The target was EutL, a bacterial microcompartment shell protein from Escherichia coli: MPALDLIRPSVTAMRVIASVNADFARELKLPPHIRSLGLISADSDDVTYIAADEATKQAMVEVVYGRSLYAGAAHGPSPTAGEVLIMLGGPNPAEVRAGLDAMIAHIENGAAFQWANDAQDTAFLAHVVSRTGSYLSSTAGITLGDPMAYLVAPPLEATYGIDAALKSADVQLATYVPPPSETNYSAAFLTGSQAACKAACNAFTDAVLEIARNPIQRA

The starting binder was a nanobody, numbered sequentially along its chain: EVQLVESGGGLVQPGGSLRLSCAASGFTISNYYLSWVRQAPGKGLEWIGTINPNGRTAYNPSLKSLVTISRDNSKNTLYLQMNSLRAEDTATYYCAAYRLNYVFPDPELIEYWGQGTTVTVSS

The predicted pose of the binder on its target:
């Protein structure tokens, strides 16, 4: 397969808790309006975080829990463990189901990692969130609705690519996730206009592809 | 200083209507989930409804036909319209504002409450 082939993730488990037990709601520190939970596991954490943000725009839900599971399916206690667990909180089962449906749709059809080479050994993410919801805007420390470039690559590629992206367009670095990381990836969230975020994503992609084609730069 | 101040309570006859206001100061409500909650004498808190930043609403099913929640971000104010009031609607009515702030290992709950306004429904 040529470079830039998509790495399409999958949902590994999903459940709705229609009415959360009162003691459990207190343990989870849920606000009074969060009375139902949607639970979802998937095999790509970053794509699932983007999908959770889409859910906050499509339904009256909030991300009350979101964690990458570093053991993942390869080392987890079961095949349903996935790489991530998201708990969506909402006021009733209908809103929670709508949020989960939005997440599933995005995981299946939305953002995806891509292969940087034919050998399929280097994966990266460069995705424009055209309008951030409550989850990603809060996570990045930007205004609700601002566009975001969501950038992820291995540490060297991310370091090189983030610099290239920042130089390519009128974007600002909102969040940087430096190495080391448990997954051997680094990340950044950039913000600016939608067009600037797209240009930044393209520059990041080009930088990752450059390294994949010529890993050791010579004079 | 952060404050939520409810107003518009008082005595009303059965079958009447009442509109409560909740004015926020010290923060802007635009990114907050805003709720009305009530407490009848000798009872626990009862959630009435919530409006999110996008203007979507959700209500306690037992009250849905009787109440309407709205927000006016330009006035930094939350409203509760109550119709067809009954004696059992006698309670102290609170507004609350919630936001999850996604930092570090766990989200931080930001939660503000008003001091309440009393509604008495009596013939």
């Amino acid at each position: 397969m040529p470079a830039l082939d998509l790495i399409r993730p999958s949902v590994t488990a999903m459940r709705v808790i229609a009415s959360v037990n009162a003691d459990f709601a207190r343990e989870l520190k849920l606000p009074p309006h969060i009375r139902s939970l949607g639970l979802i596991s998937a095999d790509s954490d970053d794509v699932t975080y983007i999908a959770a943000d889409e859910a906050t725009k499509q339904a009256m839900v909030e991300v009350v829990y979101g964690r990458s599971l570093y053991a993942g399916a390869a080392h987890g206690p079961s095949p349903t463990a996935g790489e991530v667990l998201i708990m969506l909180g909402g006021p009733n089962p209908a809103e929670v189901r709508a949020g989960l449906d939005a997440m599933i749709a995005h995981i299946e059809n939305g953002a995806a990692f891509q292969w940087a080479n034919d050998a399929q050994d280097t994966a990266f993410l460069a995705h424009v969130v055209s309008r951030t919801g409550s989850y990603l805007s809060s996570t990045a420390g930007i205004t609700l609705g601002d566009p975001m470039a969501y950038l992820v690559a291995p540490p060297l590629e991310a370091t090189y690519g983030i610099d290239a992206a920042l130089k390519s367009a009128d974007v600002q670095l909102a969040t940087y996730v430096p190495p080391p990381s448990e997954t051997n990836y680094s990340a950044a969230f950039l913000t600016g206009s939608q067009a600037a975020c797209k240009a930044a994503c393209n520059a990041f992609t080009d930088a990752v592809l450059e390294i994949a084609r010529n890993p050791i730069q010579r004079a | 200083e952060v404050q939520l101040v409810e107003s518009g309570g008082g005595l009303v006859q059965p079958g009447g209507s009442l509109r409560l206001s909740c004015a926020a100061s010290g923060f802007t409500i635009s990114n907050y989930y805003l709720s009305w909650v009530r407490q009848a004498p000798g009872k626990g808190l009862e959630w009435i409804g919530t409006i999110n930043p996008n203007g979507r609403t959700a209500y306690n099913p037992s009250l849905k036909s009787l109440v309407t929640i709205s927000r006016d971000n330009s006035k930094n104010t939350l409203y509760l319209q109550m119709n067809s009031l009954r004696a059992e609607d006698t309670a102290t009515y609170y507004c609350a504002a919630y936001r999850l702030n996604y930092v570090f290992p766990d989200p931080e709950l930001i939660e503000y409450w008003g001091q309440g306004t009393t509604v008495t429904v009596s013939s």

All structures and effects on binding described here came from computation rather than experiment.

## Design 1: T57M/N101S

The nanobody mutations T57M/N101S were predicted to diminish binding relative to the starting sequence. T57, in CDR2, had only grazed EutL M60, while N101, in CDR3, had formed a hydrogen bond with EutL S138. The mutant could not be placed reliably on the target, so its contacts offered no explanation. The starting sequence remained the parent sequence.

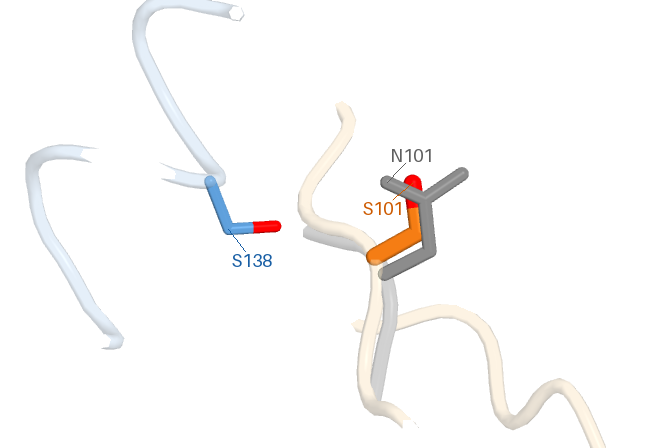
N101S is shown near EutL S138, with the old side chain in gray, the new one in orange and the target in blue. Dashes in these pictures mark polar contacts in a single prediction; a bond that most other predictions lack is treated as absent in the text.

## Design 2: L100Y/Y102F

With L100Y/Y102F in CDR3, the nanobody was predicted to bind worse. L100 had rested against EutL E62 and V64. Y102 had packed against EutL V63, Y135, S138 and T139 and hydrogen-bonded to the backbone of that valine. Phenylalanine lacks the hydroxyl needed for this bond, a possible cost, but the modelled complex was uncertain and the two effects could not be separated. The pair was dropped.

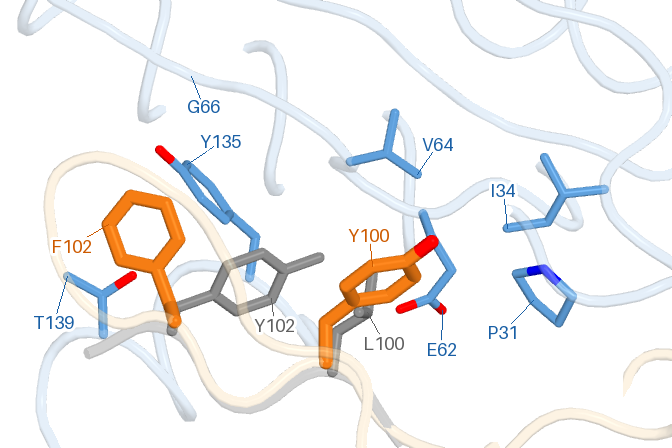
L100Y and Y102F are drawn with EutL residues including E62, V64, Y135 and T139.

## Design 3: N101I

N101I alone was expected to enhance affinity slightly. The asparagine's hydrogen bond to EutL S138 gave way to a glancing contact between isoleucine and the same helix residue. That bond therefore seemed dispensable, although the contacts did not account for the small gain. N101I entered the parent sequence.

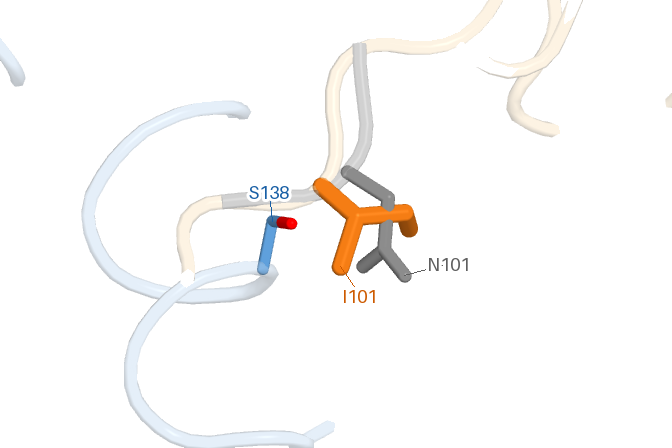
N101I appears beside EutL S138.

## Design 4: R56M/P105G

The pair R56M/P105G was predicted to boost binding. In CDR2, R56 had lain against EutL A59 and M60 and formed a salt bridge with EutL E95. Methionine gave up the bridge, kept the packing and extended it to EutL Q58. In CDR3, P105 had leaned on EutL R67, whereas glycine only brushed EutL G66.

Salt bridges near solvent often contribute little, so nonpolar packing may have been a good trade, though glycine's flexibility could also have helped. Both mutations were carried forward.

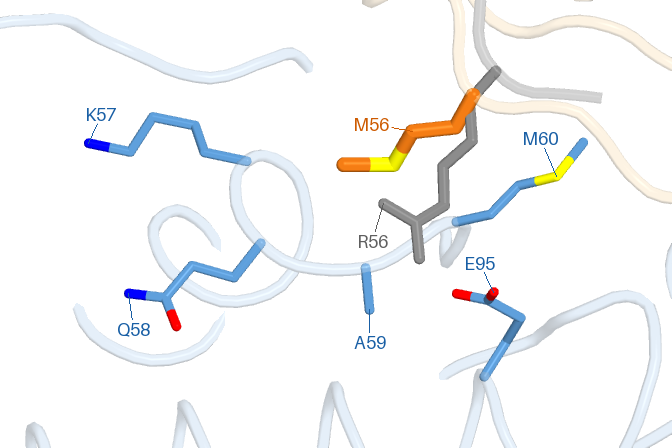
R56M is shown with EutL K57, Q58, A59, M60 and E95.

## Design 5: Y102S

Y102S was expected to reduce affinity. Serine still touched EutL Y135, and its backbone hydrogen-bonded to EutL S138 and T139, but both the packing and the hydrogen bond with EutL V63 disappeared. It was probably too short to link the target's helix and strand as tyrosine had. New contacts elsewhere, including nanobody P53 against EutL L144, did not compensate, and Y102 stayed.

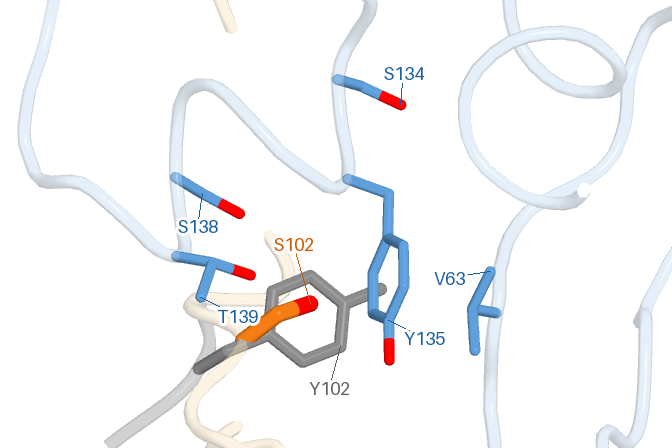
Y102S is drawn with EutL V63, S134, Y135, S138 and T139.

## Design 6: Y102M/L109M

The Y102M/L109M design was predicted to bind far worse than the parent sequence and was set aside. No dependable model of its complex emerged. Methionine has neither the ring nor the hydroxyl that Y102 had used against EutL V63, which was a plausible cause. However, L109 had packed against EutL P31, and its replacement may have contributed.

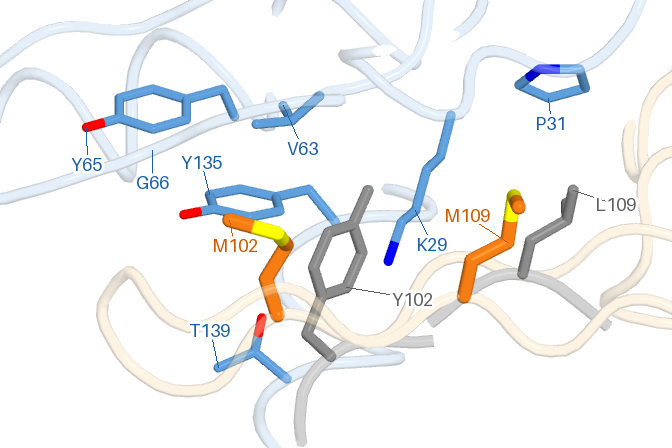
Y102M and L109M appear with EutL residues including K29, P31, V63 and Y135.

## Design 7: Y33M/L109I

Together, Y33M/L109I were predicted to diminish binding. In CDR1, Y33 had contacted EutL H33, M60 and E62 and hydrogen-bonded to the backbone of EutL V61. Methionine preserved the packing without that bond. Meanwhile, position 109 shifted from EutL P31 to K29, and nanobody Y98 lost contact with EutL H33. Any of these changes could have mattered, and neither mutation was kept.

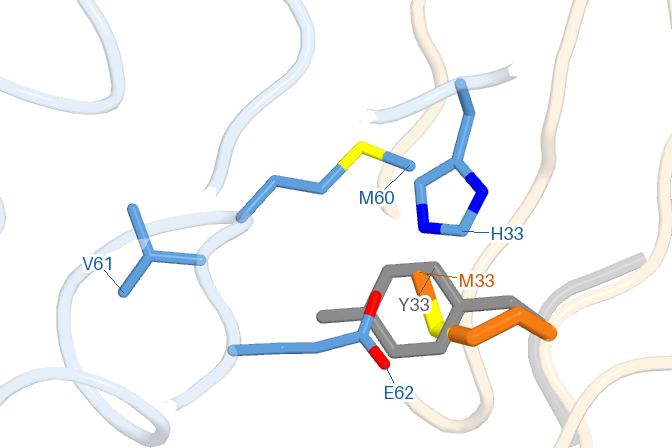
Y33M is shown with EutL H33, M60, V61 and E62.

## Design 8: I51L/L100R

I51L/L100R was expected to reduce affinity sharply. I51, in CDR2, had made only marginal contact with EutL M60, and L100 had packed against EutL E62. Arginine near a glutamate might suggest a salt bridge, but the same target strand also carries the positively charged R67. Repulsion was only a conjecture, since the mutant's placement was unreliable and two residues had changed. The parent sequence stood.

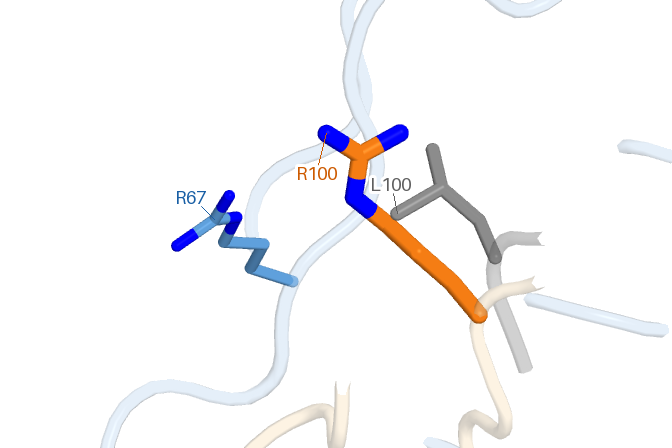
L100R is drawn with EutL R67, with the parent nanobody superimposed on the mutant's pose.

## Design 9: Y33N

Y33N was predicted to leave binding essentially unchanged. Asparagine surrendered the tyrosine's packing and its bond to EutL V61, but hydrogen-bonded to EutL E62, while nanobody Y98 gained a hydrogen bond to EutL H33. These exchanges may have balanced out, suggesting that a large ring was unnecessary here. The parent sequence retained Y33.

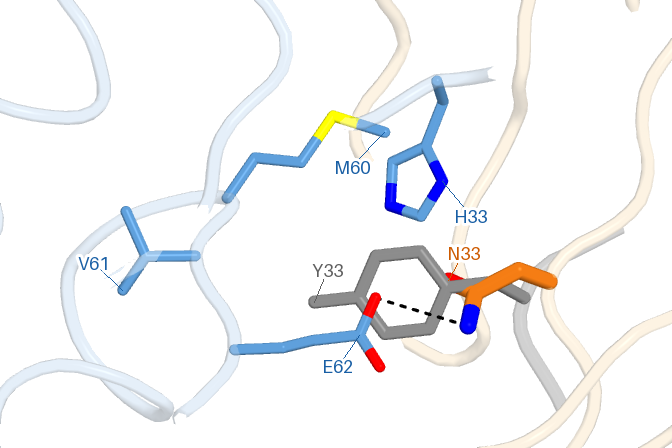
Y33N appears with EutL H33, M60, V61 and E62.

## Design 10: S35Y/Y98L

A nanobody carrying S35Y/Y98L was predicted to bind worse. In CDR1, S35 had scarcely reached EutL H33, whereas tyrosine hydrogen-bonded to it and packed against both it and EutL P32. In CDR3, Y98 had covered EutL P31, P32 and H33, but leucine merely skimmed the prolines. Nanobody Y102 also lost its backbone bond to EutL S138. The gains at position 35 apparently did not offset the losses around it, and the pair was discarded.

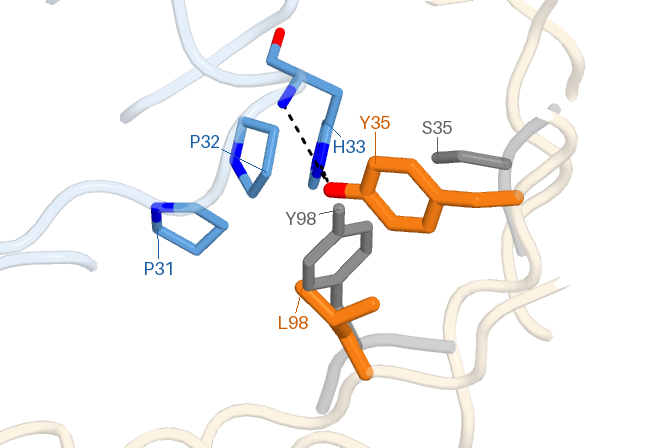
S35Y and Y98L are shown beside EutL P31, P32 and H33.

## Design 11: M56Y/G105N

M56Y/G105N was expected to reduce affinity. Tyrosine kept methionine's packing against EutL Q58, A59 and M60 and added hydrogen bonds to the backbone of EutL K57 and Q58. The backbone of N105 bonded to EutL R67, while nanobody L109 lost contact with EutL P31. These contacts did not readily explain the result, although new hydrogen bonds must always repay the cost of displacing water. The parent sequence was unchanged.

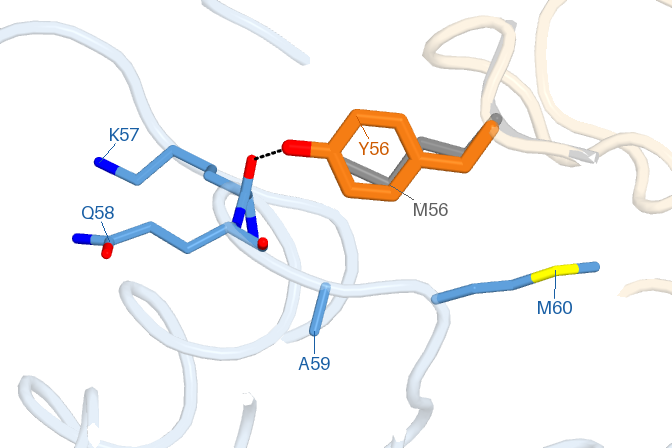
M56Y is drawn with EutL K57, Q58, A59 and M60.

## Design 12: Y33T/Y98F

Y33T/Y98F was predicted to boost binding greatly. Threonine kept only the contact with EutL H33, and phenylalanine covered EutL P31, P32 and H33 just as tyrosine had. The additions lay in the nanobody framework, where V37, W47 and W113 now all packed against EutL P32.

Trimming the two side chains may have let this target loop settle closer to the framework, whose nonpolar residues suit a proline ring. Neither mutation could be credited alone, and both joined the parent sequence.

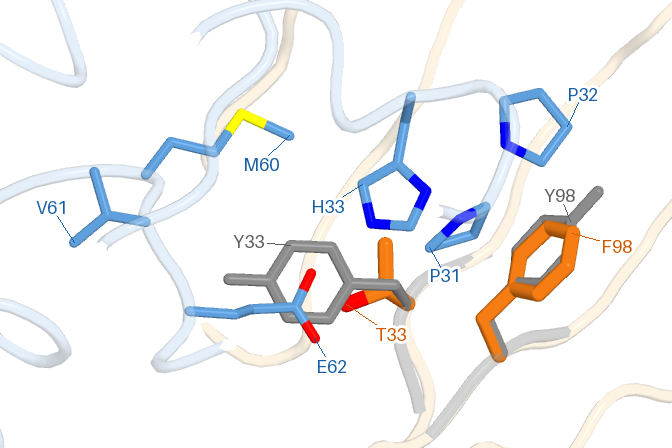
Y33T and Y98F appear with EutL P31, P32, H33, M60, V61 and E62.

## Design 13: Y102I

With Y102I, the nanobody was predicted to bind far worse. Isoleucine packed against EutL V63, V64, Y65 and Y135 but could not make tyrosine's hydrogen bond to the V63 backbone. Its own backbone bonded to EutL T139 instead of S138. Nanobody N52 and P107 also lost their respective contacts with EutL M60 and V64. Hydrophobic contact alone seemed a poor substitute, and Y102 was retained.

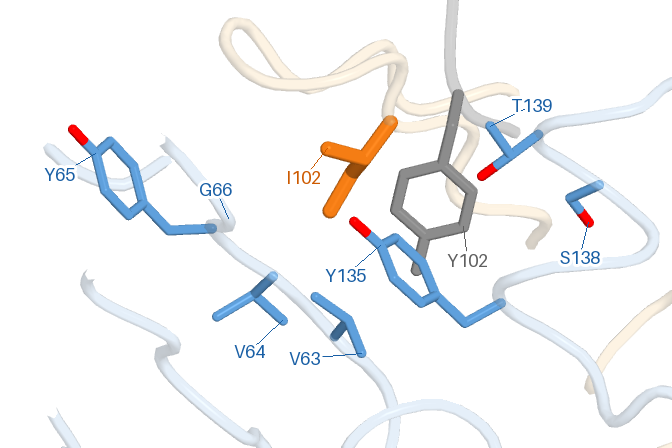
Y102I is shown with EutL V63 through G66, Y135, S138 and T139.

## Design 14: S35N/F98T

S35N/F98T was expected to have little effect on affinity. Of phenylalanine's contacts with EutL P31, P32 and H33, threonine kept only the first, but N35 now packed against EutL P32. One position may have made up for the other, so a ring at 98 did not appear essential. The mutations were not carried forward.

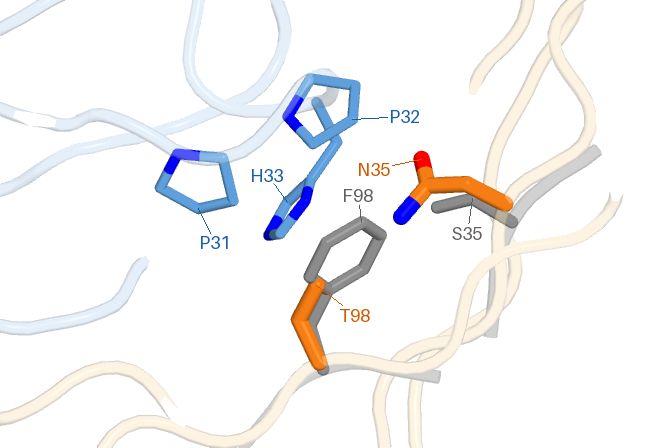
S35N and F98T are drawn beside EutL P31, P32 and H33.

## Design 15: P53Q/Y102F

The combination P53Q/Y102F was predicted to diminish binding. In CDR2, glutamine packed against EutL L144, which proline had hardly reached. F102 still lay against EutL V63 and Y135, but the hydrogen bonds to EutL V63 and S138 were gone, and nanobody L100, P107 and L109 lost contacts too. The missing hydroxyl fitted the pattern of the other Y102 replacements, though a cost from P53Q could not be excluded. The parent sequence was kept.

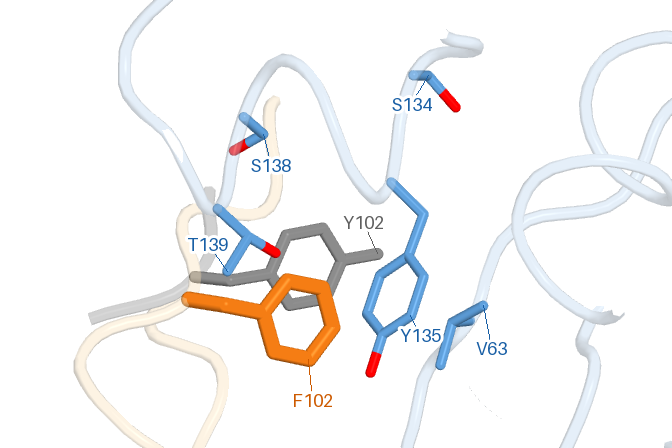
Y102F appears with EutL V63, S134, Y135, S138 and T139.

## Design 16: L100Y

On its own, L100Y was expected to enhance affinity. Leucine had packed only against EutL E62, while tyrosine also reached EutL I34 and V64, its larger ring probably covering these nonpolar side chains more fully. In design 2, the accompanying Y102F or the different parent sequence may have masked this benefit. L100Y was retained.

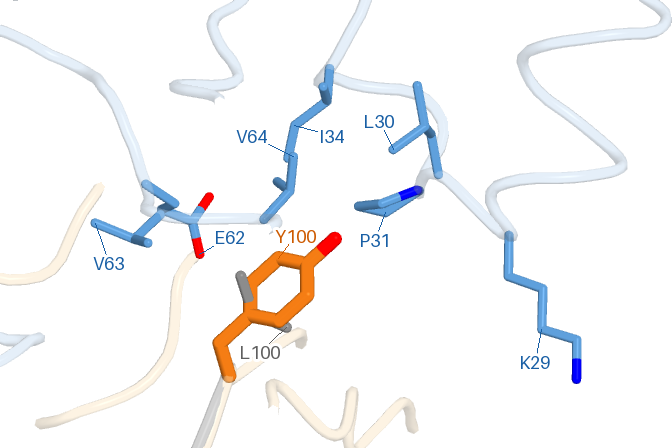
L100Y is shown with EutL residues including P31, I34, E62 and V64.

## What EutL asked of a binder

Design 16 ranked best overall. It carried Y33T/R56M/Y98F/L100Y/N101I/P105G, had a confidently modelled interface and was predicted to bind far better than the starting nanobody.

Its sequence was: EVQLVESGGGLVQPGGSLRLSCAASGFTISNYTLSWVRQAPGKGLEWIGTINPNGMTAYNPSLKSLVTISRDNSKNTLYLQMNSLRAEDTATYYCAAFRYIYVFGDPELIEYWGQGTTVTVSS

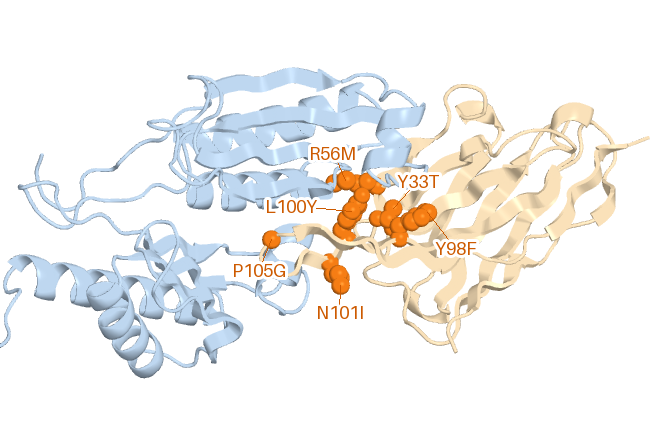
The whole complex is shown with EutL in pale blue, the nanobody in pale orange and the side chains that differ from the start as orange spheres.

The predictions favored tyrosine at nanobody position 102, spanning EutL V63 and the helix bearing Y135 and S138, and another at 100, covering EutL I34, E62 and V64. They also favored a largely nonpolar cradle for the EutL P31–H33 loop, built from the nanobody's small T33 paired with F98, together with L109 and framework residues V37, W47 and W113. Nanobody T50, N52, M56 and A58 gathered around EutL M60. Methionine at 56 was favored jointly with glycine at 105, and isoleucine was slightly preferred to asparagine at 101.

The clearest thing to avoid was replacing nanobody Y102, since every design that did so was predicted to bind worse. Arginine at 100, tyrosine at 35 or 56, and methionine at 33 were also disfavored, although each was seen only alongside another mutation. Extra hydrogen bonds were no guarantee of higher predicted affinity: the predictions favored close nonpolar packing that left the bonds of Y102 intact.